Designing a nanobody against a PilZ domain-containing protein

The target was a PilZ domain-containing protein from Nitrospirota: MVDKRQHIRVPFSGKARLSTQDDVPVDVTISNMSFGGLLFHTSHLFDLGKQVVINITGTHEDTSFREMVTGKIVAVHRGPVGNSFGIRFISYLTQEKSPCLYSWVDSHEGKPIPSFLRNSTGAV

The starting nanobody, numbered sequentially like the target, was: EVQLQASGGGLVQAGGSLRLSCAASRSISELNLFGWYRQAPGKQRELVASIKILFPARYPDSVKGRFAISRDNAENTVYLQMNSLKPEDTAVYYCNTKDWDGRDFWGQGTQVTVSS

A model of the two together, with the target as the first chain:
Amino acid sequence: MVDKRQHIRVPFSGKARLSTQDDVPVDVTISNMSFGGLLFHTSHLFDLGKQVVINITGTHEDTSFREMVTGKIVAVHRGPVGNSFGIRFISYLTQEKSPCLYSWVDSHEGKPIPSFLRNSTGAV
Amino acid sequence: EVQLQASGGGLVQAGGSLRLSCAASRSISELNLFGWYRQAPGKQRELVASIKILFPARYPDSVKGRFAISRDNAENTVYLQMNSLKPEDTAVYYCNTKDWDGRDFWGQGTQVTVSS
């Protein structure tokens, strides 16, 4: 059946390090995530279409985790205090490959999020 | 902290092949970058192969097409396949990994000697 939850964004809490083919890893801040993408913030600049690997660490249900996602930058927003980037994952999150991230998104879906708390990027 | 154990060196005739192994003390799926370096007597250590997690391998021109780095997550081991060996490939070979915080960890070297 149609999975209506693949584009619903949830808030995310955890550390993230981002790597590209050529650069050393950089710290980034993730503000939200869906099964198919995420939005991150950094002072570093990345171009549209850049392939990235993001190493995400955190705690979910009292369990520490480290999981990785790959994707492409599909949106770039430059601002005076920092930059925001939308990522489309190469493939959707699955319980097999990203069990903790999957559980995070799944457990935070289904609750209404007031429109004033939703992030501004629907692109991902 | 990561402990690395390099092995598989030896004496081989020019034109021959050799496979080096680098066993890691923790899961290699958790590490960002692996590299193989070599150092000949009187020369600086040089990179001969590298592989970032989920990116293609990279090689300098001197070994491109002859050397191949690969990962085996199930065996917790990174390999260097060296083909078409030349006397100038004679060196001590070292494996290295870099974690996501940028910390370097080195294995002990293994000697590769290519006779003409």

All structures and effects on binding here are computed estimates, and none was measured.

Trial 1. F55H/W100V: probably a worse binder than the parent, here the starting design. In CDR2, F55 had packed against target S19, T20, Q21, Q51 and V53. In CDR3, W100 had covered target R17, S19, P25, V53, N55 and M68, with a backbone hydrogen bond to R17. The variant had no reliable pose, perhaps because a polar histidine and a small valine could not replace two broad aromatic surfaces.

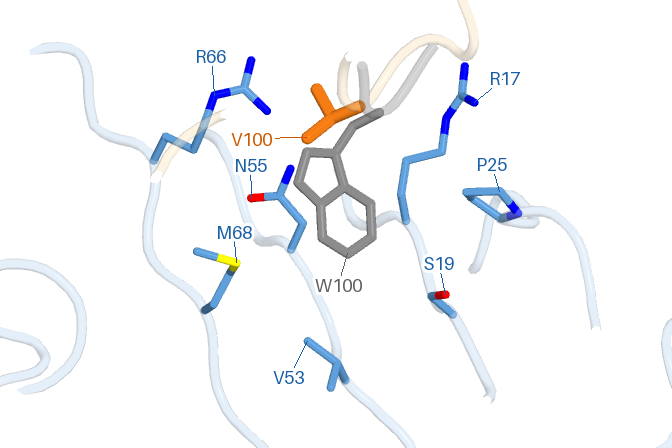
W100V laid onto the parent's pose near target R17, P25 and M68, with the old side chain gray, the new one orange and target residues blue. The close-ups each come from a single predicted structure, whose polar contacts are dashed; the description keeps to bonds found in a majority of the models.

Trial 2. The predicted effect of I53P/R58Q on binding was negative. In CDR2, I53 had rested on target M68, while R58 lay against target Q21 and formed a salt bridge with D22. No dependable complex emerged. Glutamine lacks the charge for that bridge and proline restricts the backbone, so either could have been responsible.

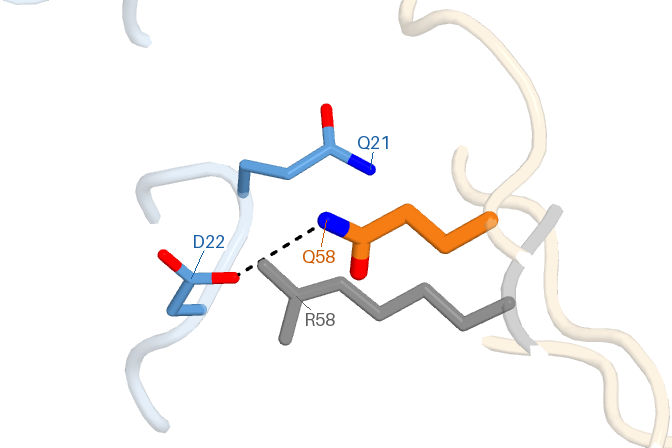
R58Q beside target Q21 and D22.

Trial 3. Swapped into the parent, W100T/D101I was predicted to impair binding. Both positions in CDR3 had engaged target R17, W100 through packing and its backbone, and D101 through a salt bridge. The variant could not be placed with confidence, plausibly because it gave up both a large ring and the charge that complemented the arginine.

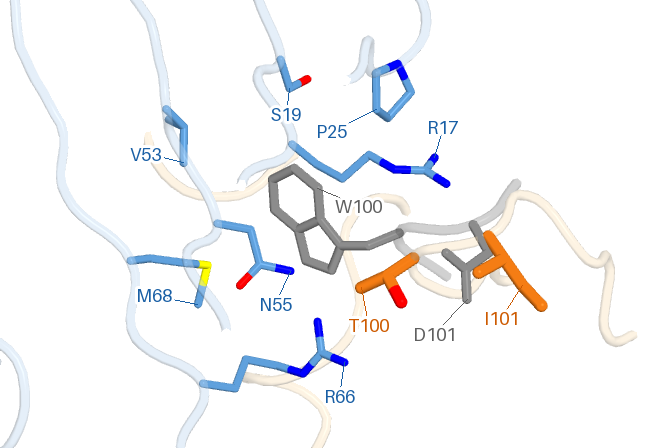
W100T/D101I laid onto the parent's pose near target R17, S19 and P25.

Trial 4. Carrying N32A/R58K, the nanobody was probably a weaker binder than the parent. N32 in CDR1 had only grazed target S19 and P25. Lysine kept the positive charge that R58 had offered target D22, yet the pose became uncertain. Arginine's reach and flat guanidinium group may have mattered, although N32A could also have disturbed the fit.

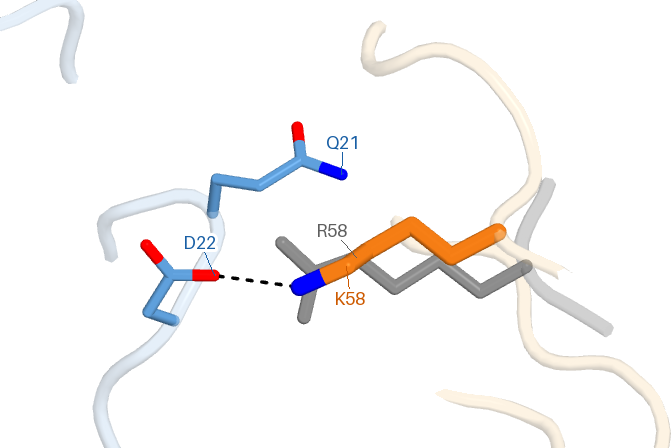
R58K beside target Q21 and D22.

Trial 5. When R58Y/W100A was applied, contact with the target was expected to weaken. Tyrosine could not reproduce the salt bridge to target D22, and alanine offered almost nothing to the broad patch W100 had covered. No convincing pose was found, and the starting design remained the parent.

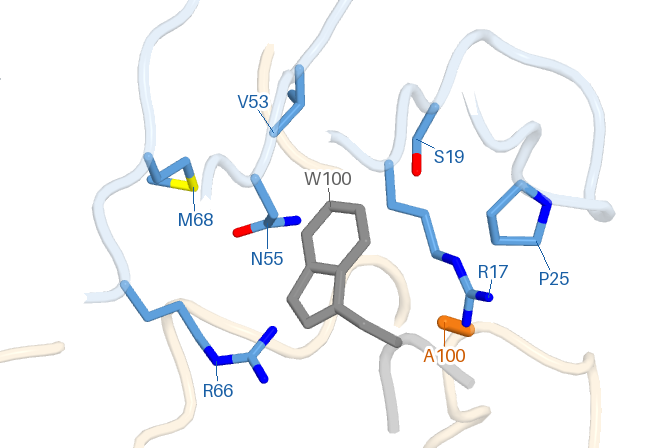
W100A among target R17, S19, P25, V53 and M68.

Trial 6. In the comparison of E30F/G102V with the parent, the variant was predicted to bind tighter. Neither original residue had made steady contact. F30 in CDR1 now packed against target R66, E67 and M68, while V102 in CDR3 brushed target P25; binder F55 lost its contact with target S19. A phenyl ring suits methionine and the hydrocarbon stems of charged side chains, making F30 the likelier contributor, though it was not tested alone. Both mutations were carried forward.

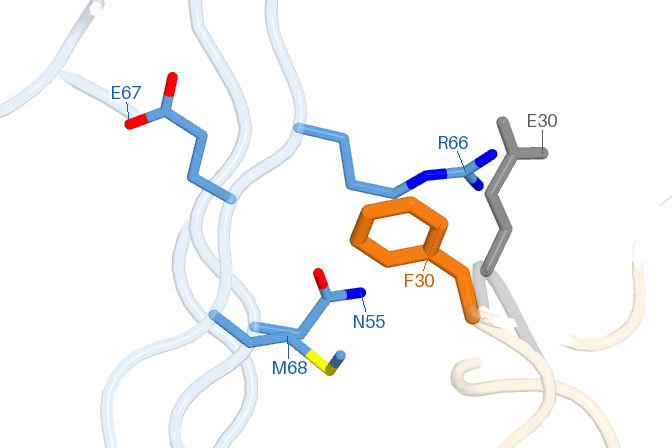
E30F beside target R66, E67 and M68.

Trial 7. F30Y/P56L: probably a worse binder. Y30 still lay against target R66 and M68 but no longer reached E67. In CDR2, L56 preserved the backbone hydrogen bond that P56 had made to target Q21. With so little changed, the contacts explained the result poorly; the added hydroxyl or the loss of proline's rigidity may have carried a cost.

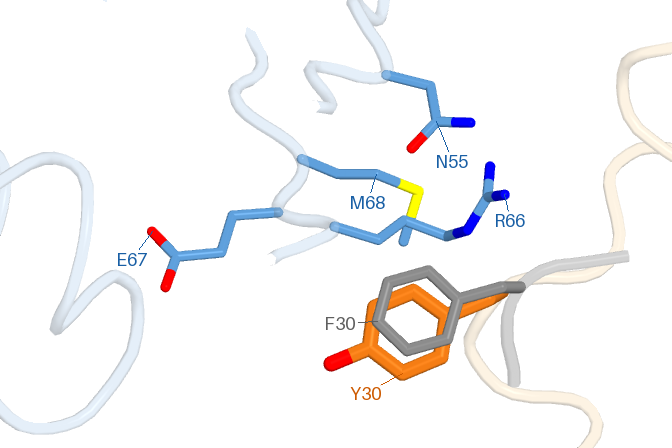
F30Y beside target R66, E67 and M68.

Trial 8. The modelled effect of K98E/D104S on binding was positive. Neither of these CDR3 positions touched the target steadily, before or after. Elsewhere, binder F55 regained target S19 and added V52. Any benefit was presumably indirect, through loop shape or overall charge, and the contacts did not reveal which. This variant became the parent.

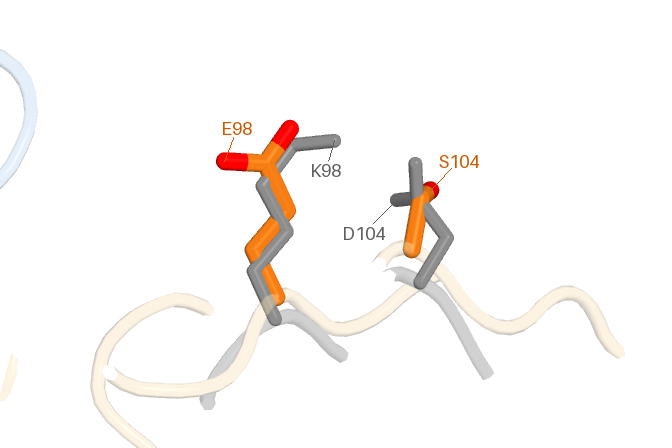
K98E/D104S, with no target residue close enough to be drawn.

Trial 9. Introduced into the parent, L54S/F55I was predicted to impair binding severely. In CDR2, L54 had leaned on target V53, and F55 had spanned target S19 to Q21 and Q51 to V53. The variant had no trustworthy pose. Isoleucine is hydrophobic but branched, and may have been a poor substitute for a flat ring across two stretches of chain; serine's share was unresolved.

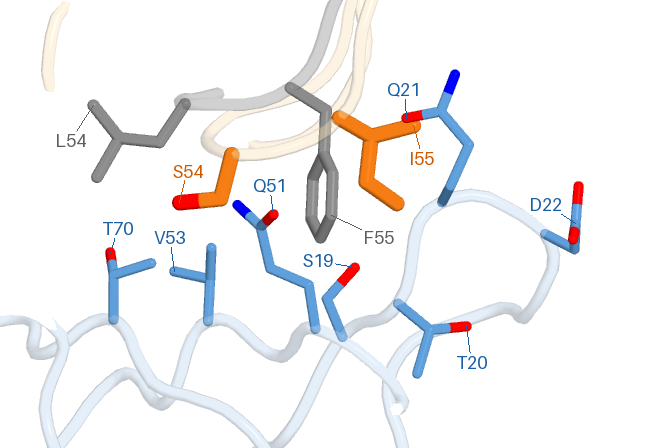
L54S/F55I laid onto the parent's pose near target T20, Q21, Q51 and V53.

Trial 10. With F30V/N32R, the nanobody was probably a weaker binder than the parent. F30 had packed on target R66 and M68, whereas V30 merely skimmed M68. R32 made firmer contact with target P25 than N32 had, as did binder V102. Those gains apparently did not offset the smaller side chain at position 30, or the new arginine brought a cost of its own.

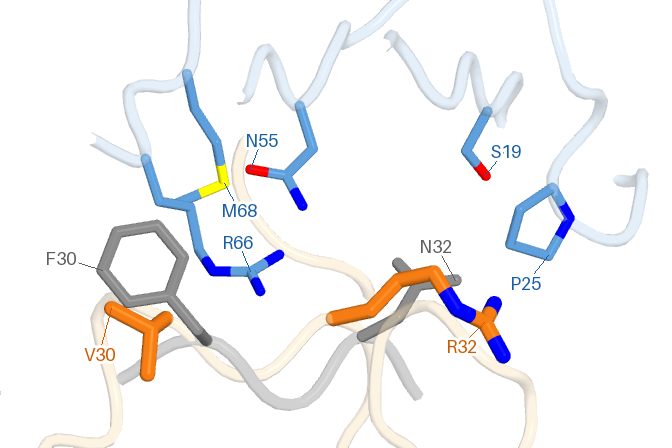
F30V/N32R near target P25, R66 and M68.

Trial 11. Once F55Q/R58N was applied, binding was expected to weaken greatly. Two neutral amides replaced the ring lying across target Q21 and V53 and the charge paired with target D22, and no reliable pose remained. Although much of this target surface is polar, hydrogen-bonding groups alone seemed unable to replace that packing and charge.

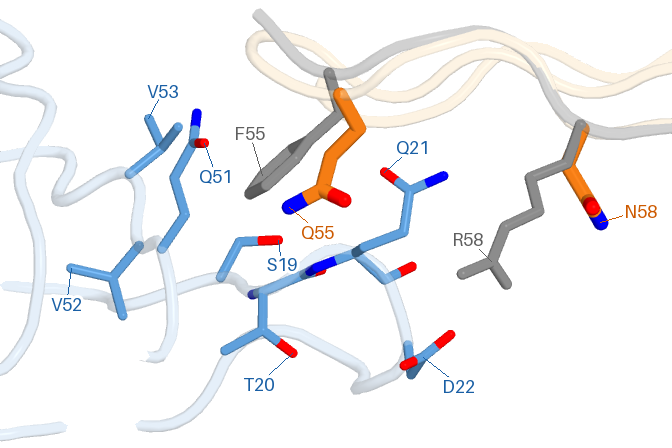
F55Q/R58N laid onto the parent's pose near target Q21, D22, Q51 and V53.

Trial 12. Set against the parent, the S29G/F55Y variant was predicted to bind far more weakly. Position 29 in CDR1 only grazed target M68 in either form. Y55 gained hydrogen bonds to the backbone of target S19 and Q51 and kept its packing on T20, Q21, Q51 and V53, but lost that on S19 and V52. Burying a hydroxyl may have cost more than the new bonds returned, or glycine may have loosened CDR1. Extra hydrogen bonds did not guarantee a better design.

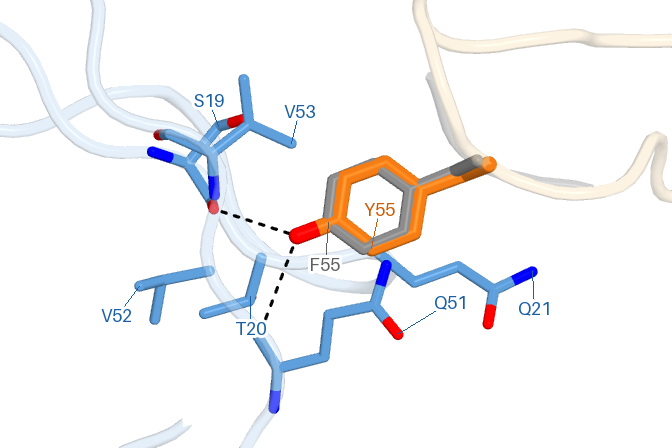
F55Y among target S19, Q21, Q51, V52 and V53.

Trial 13. F30Y/R58Y: probably a much worse binder. The phenylalanine on target R66 and M68 gained a hydroxyl, and the arginine paired with target D22 gave way to an uncharged ring. The complex could not be modelled confidently. Since Y30 had retained a pose in trial 7, suspicion fell more on R58Y, though the parents differed.

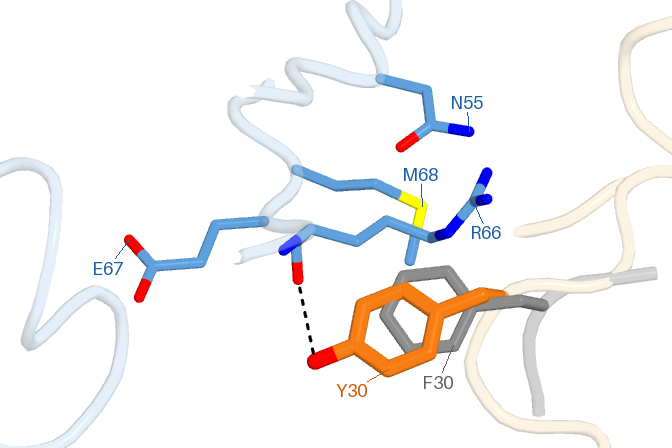
F30Y near target R66, E67 and M68.

Trial 14. The computed effect of L54G/D101E on binding was strongly positive. G54 gave up leucine's packing on target V53 but made a backbone hydrogen bond to target Q51, perhaps because glycine let CDR2 bend or approach more closely. E101, one methylene longer than aspartate, kept the salt bridge to target R17 and also packed against it. Binder W100 additionally reached target L18. The two contributions could not be separated, and both mutations passed into the new parent.

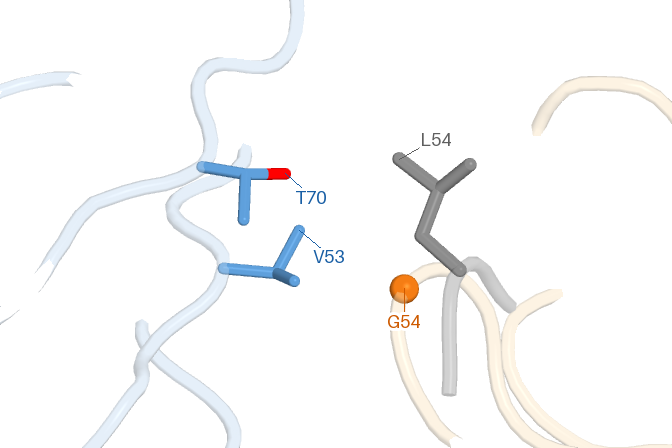
L54G beside target V53 and T70.

Trial 15. Placed in the parent, F55L/R58L was predicted to reduce binding sharply. L55 held on to target T20, Q51 and V53 but lost Q21 and V52. L58 still touched target Q21, without the salt bridge to D22. Binder K52 traded a hydrogen bond to the backbone of target Q21 for one to S19, and W100 lost target L18. Leucine evidently preserved some packing, but neither the ring's coverage nor the arginine's charge.

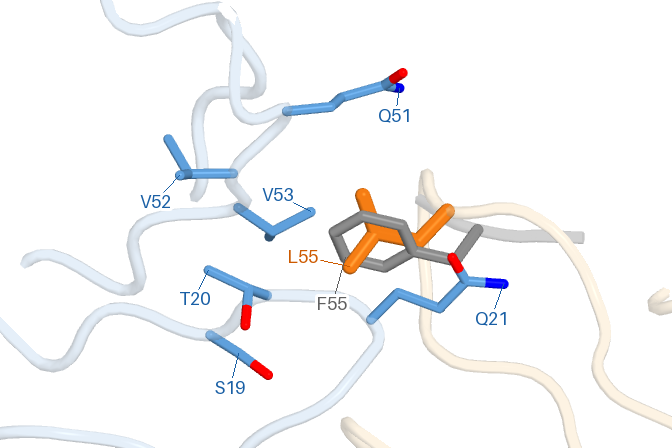
F55L among target T20, Q21, Q51, V52 and V53.

Trial 16. Bearing F30L/E101P, the nanobody was probably a far weaker binder than the parent. F30 had covered target R66, E67 and M68, and E101 had both packed and paired with target R17. The variant yielded no credible pose. Leucine offered less surface, while proline removed the charge and may have distorted the backbone next to binder W100.

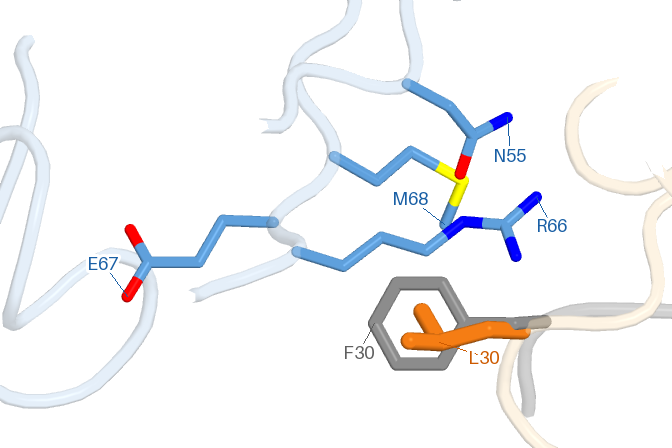
F30L near target R66, E67 and M68.

The best design came from trial 14 and carried E30F/L54G/K98E/D101E/G102V/D104S. It had a confidently modelled interface and was predicted to bind far better than the starting nanobody.

Its sequence was: EVQLQASGGGLVQAGGSLRLSCAASRSISFLNLFGWYRQAPGKQRELVASIKIGFPARYPDSVKGRFAISRDNAENTVYLQMNSLKPEDTAVYYCNTEDWEVRSFWGQGTQVTVSS

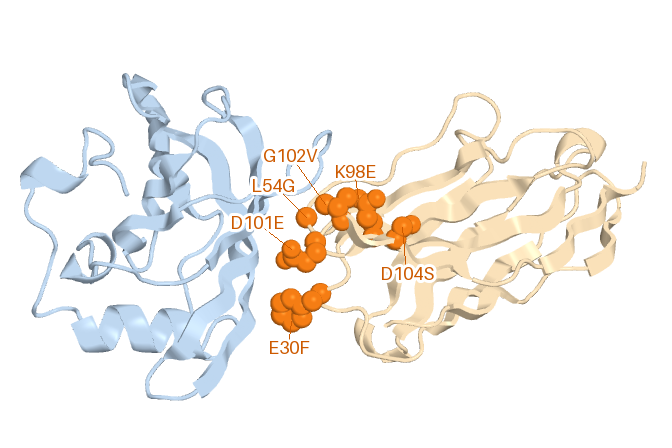
The final complex, with the target pale blue, the binder pale orange and the side chains that differ from the start as orange spheres.

Against this target, the predictions favored three aromatic side chains on the binder: F30 on target R66 to M68, F55 across target T20, Q21 and Q51 to V53, and W100 on the strand surface from target R17 to S19 over to V53, N55 and M68. They also favored two charge pairs, binder R58 with target D22 and binder E101 with target R17.

In support, binder K52 hydrogen-bonded to the backbone of target T20, Q21 and D23, while the backbones of binder G54 and P56 bonded to target Q51 and Q21, respectively. Small hydrophobic contacts completed the site, with binder I53 on target M68 and binder V102 on target V24 and P25. Binder E98 and S104 accompanied a predicted gain without steady contact.

The predictions disfavored variants that shrank the three aromatics, put tyrosine in place of either phenylalanine, replaced R58 even with lysine, or removed the acid at binder position 101. Because every mutation was tested in a pair, these preferences remained inferences, best supported at binder positions 30, 55, 58 and 100, where several different replacements all appeared in poorer designs.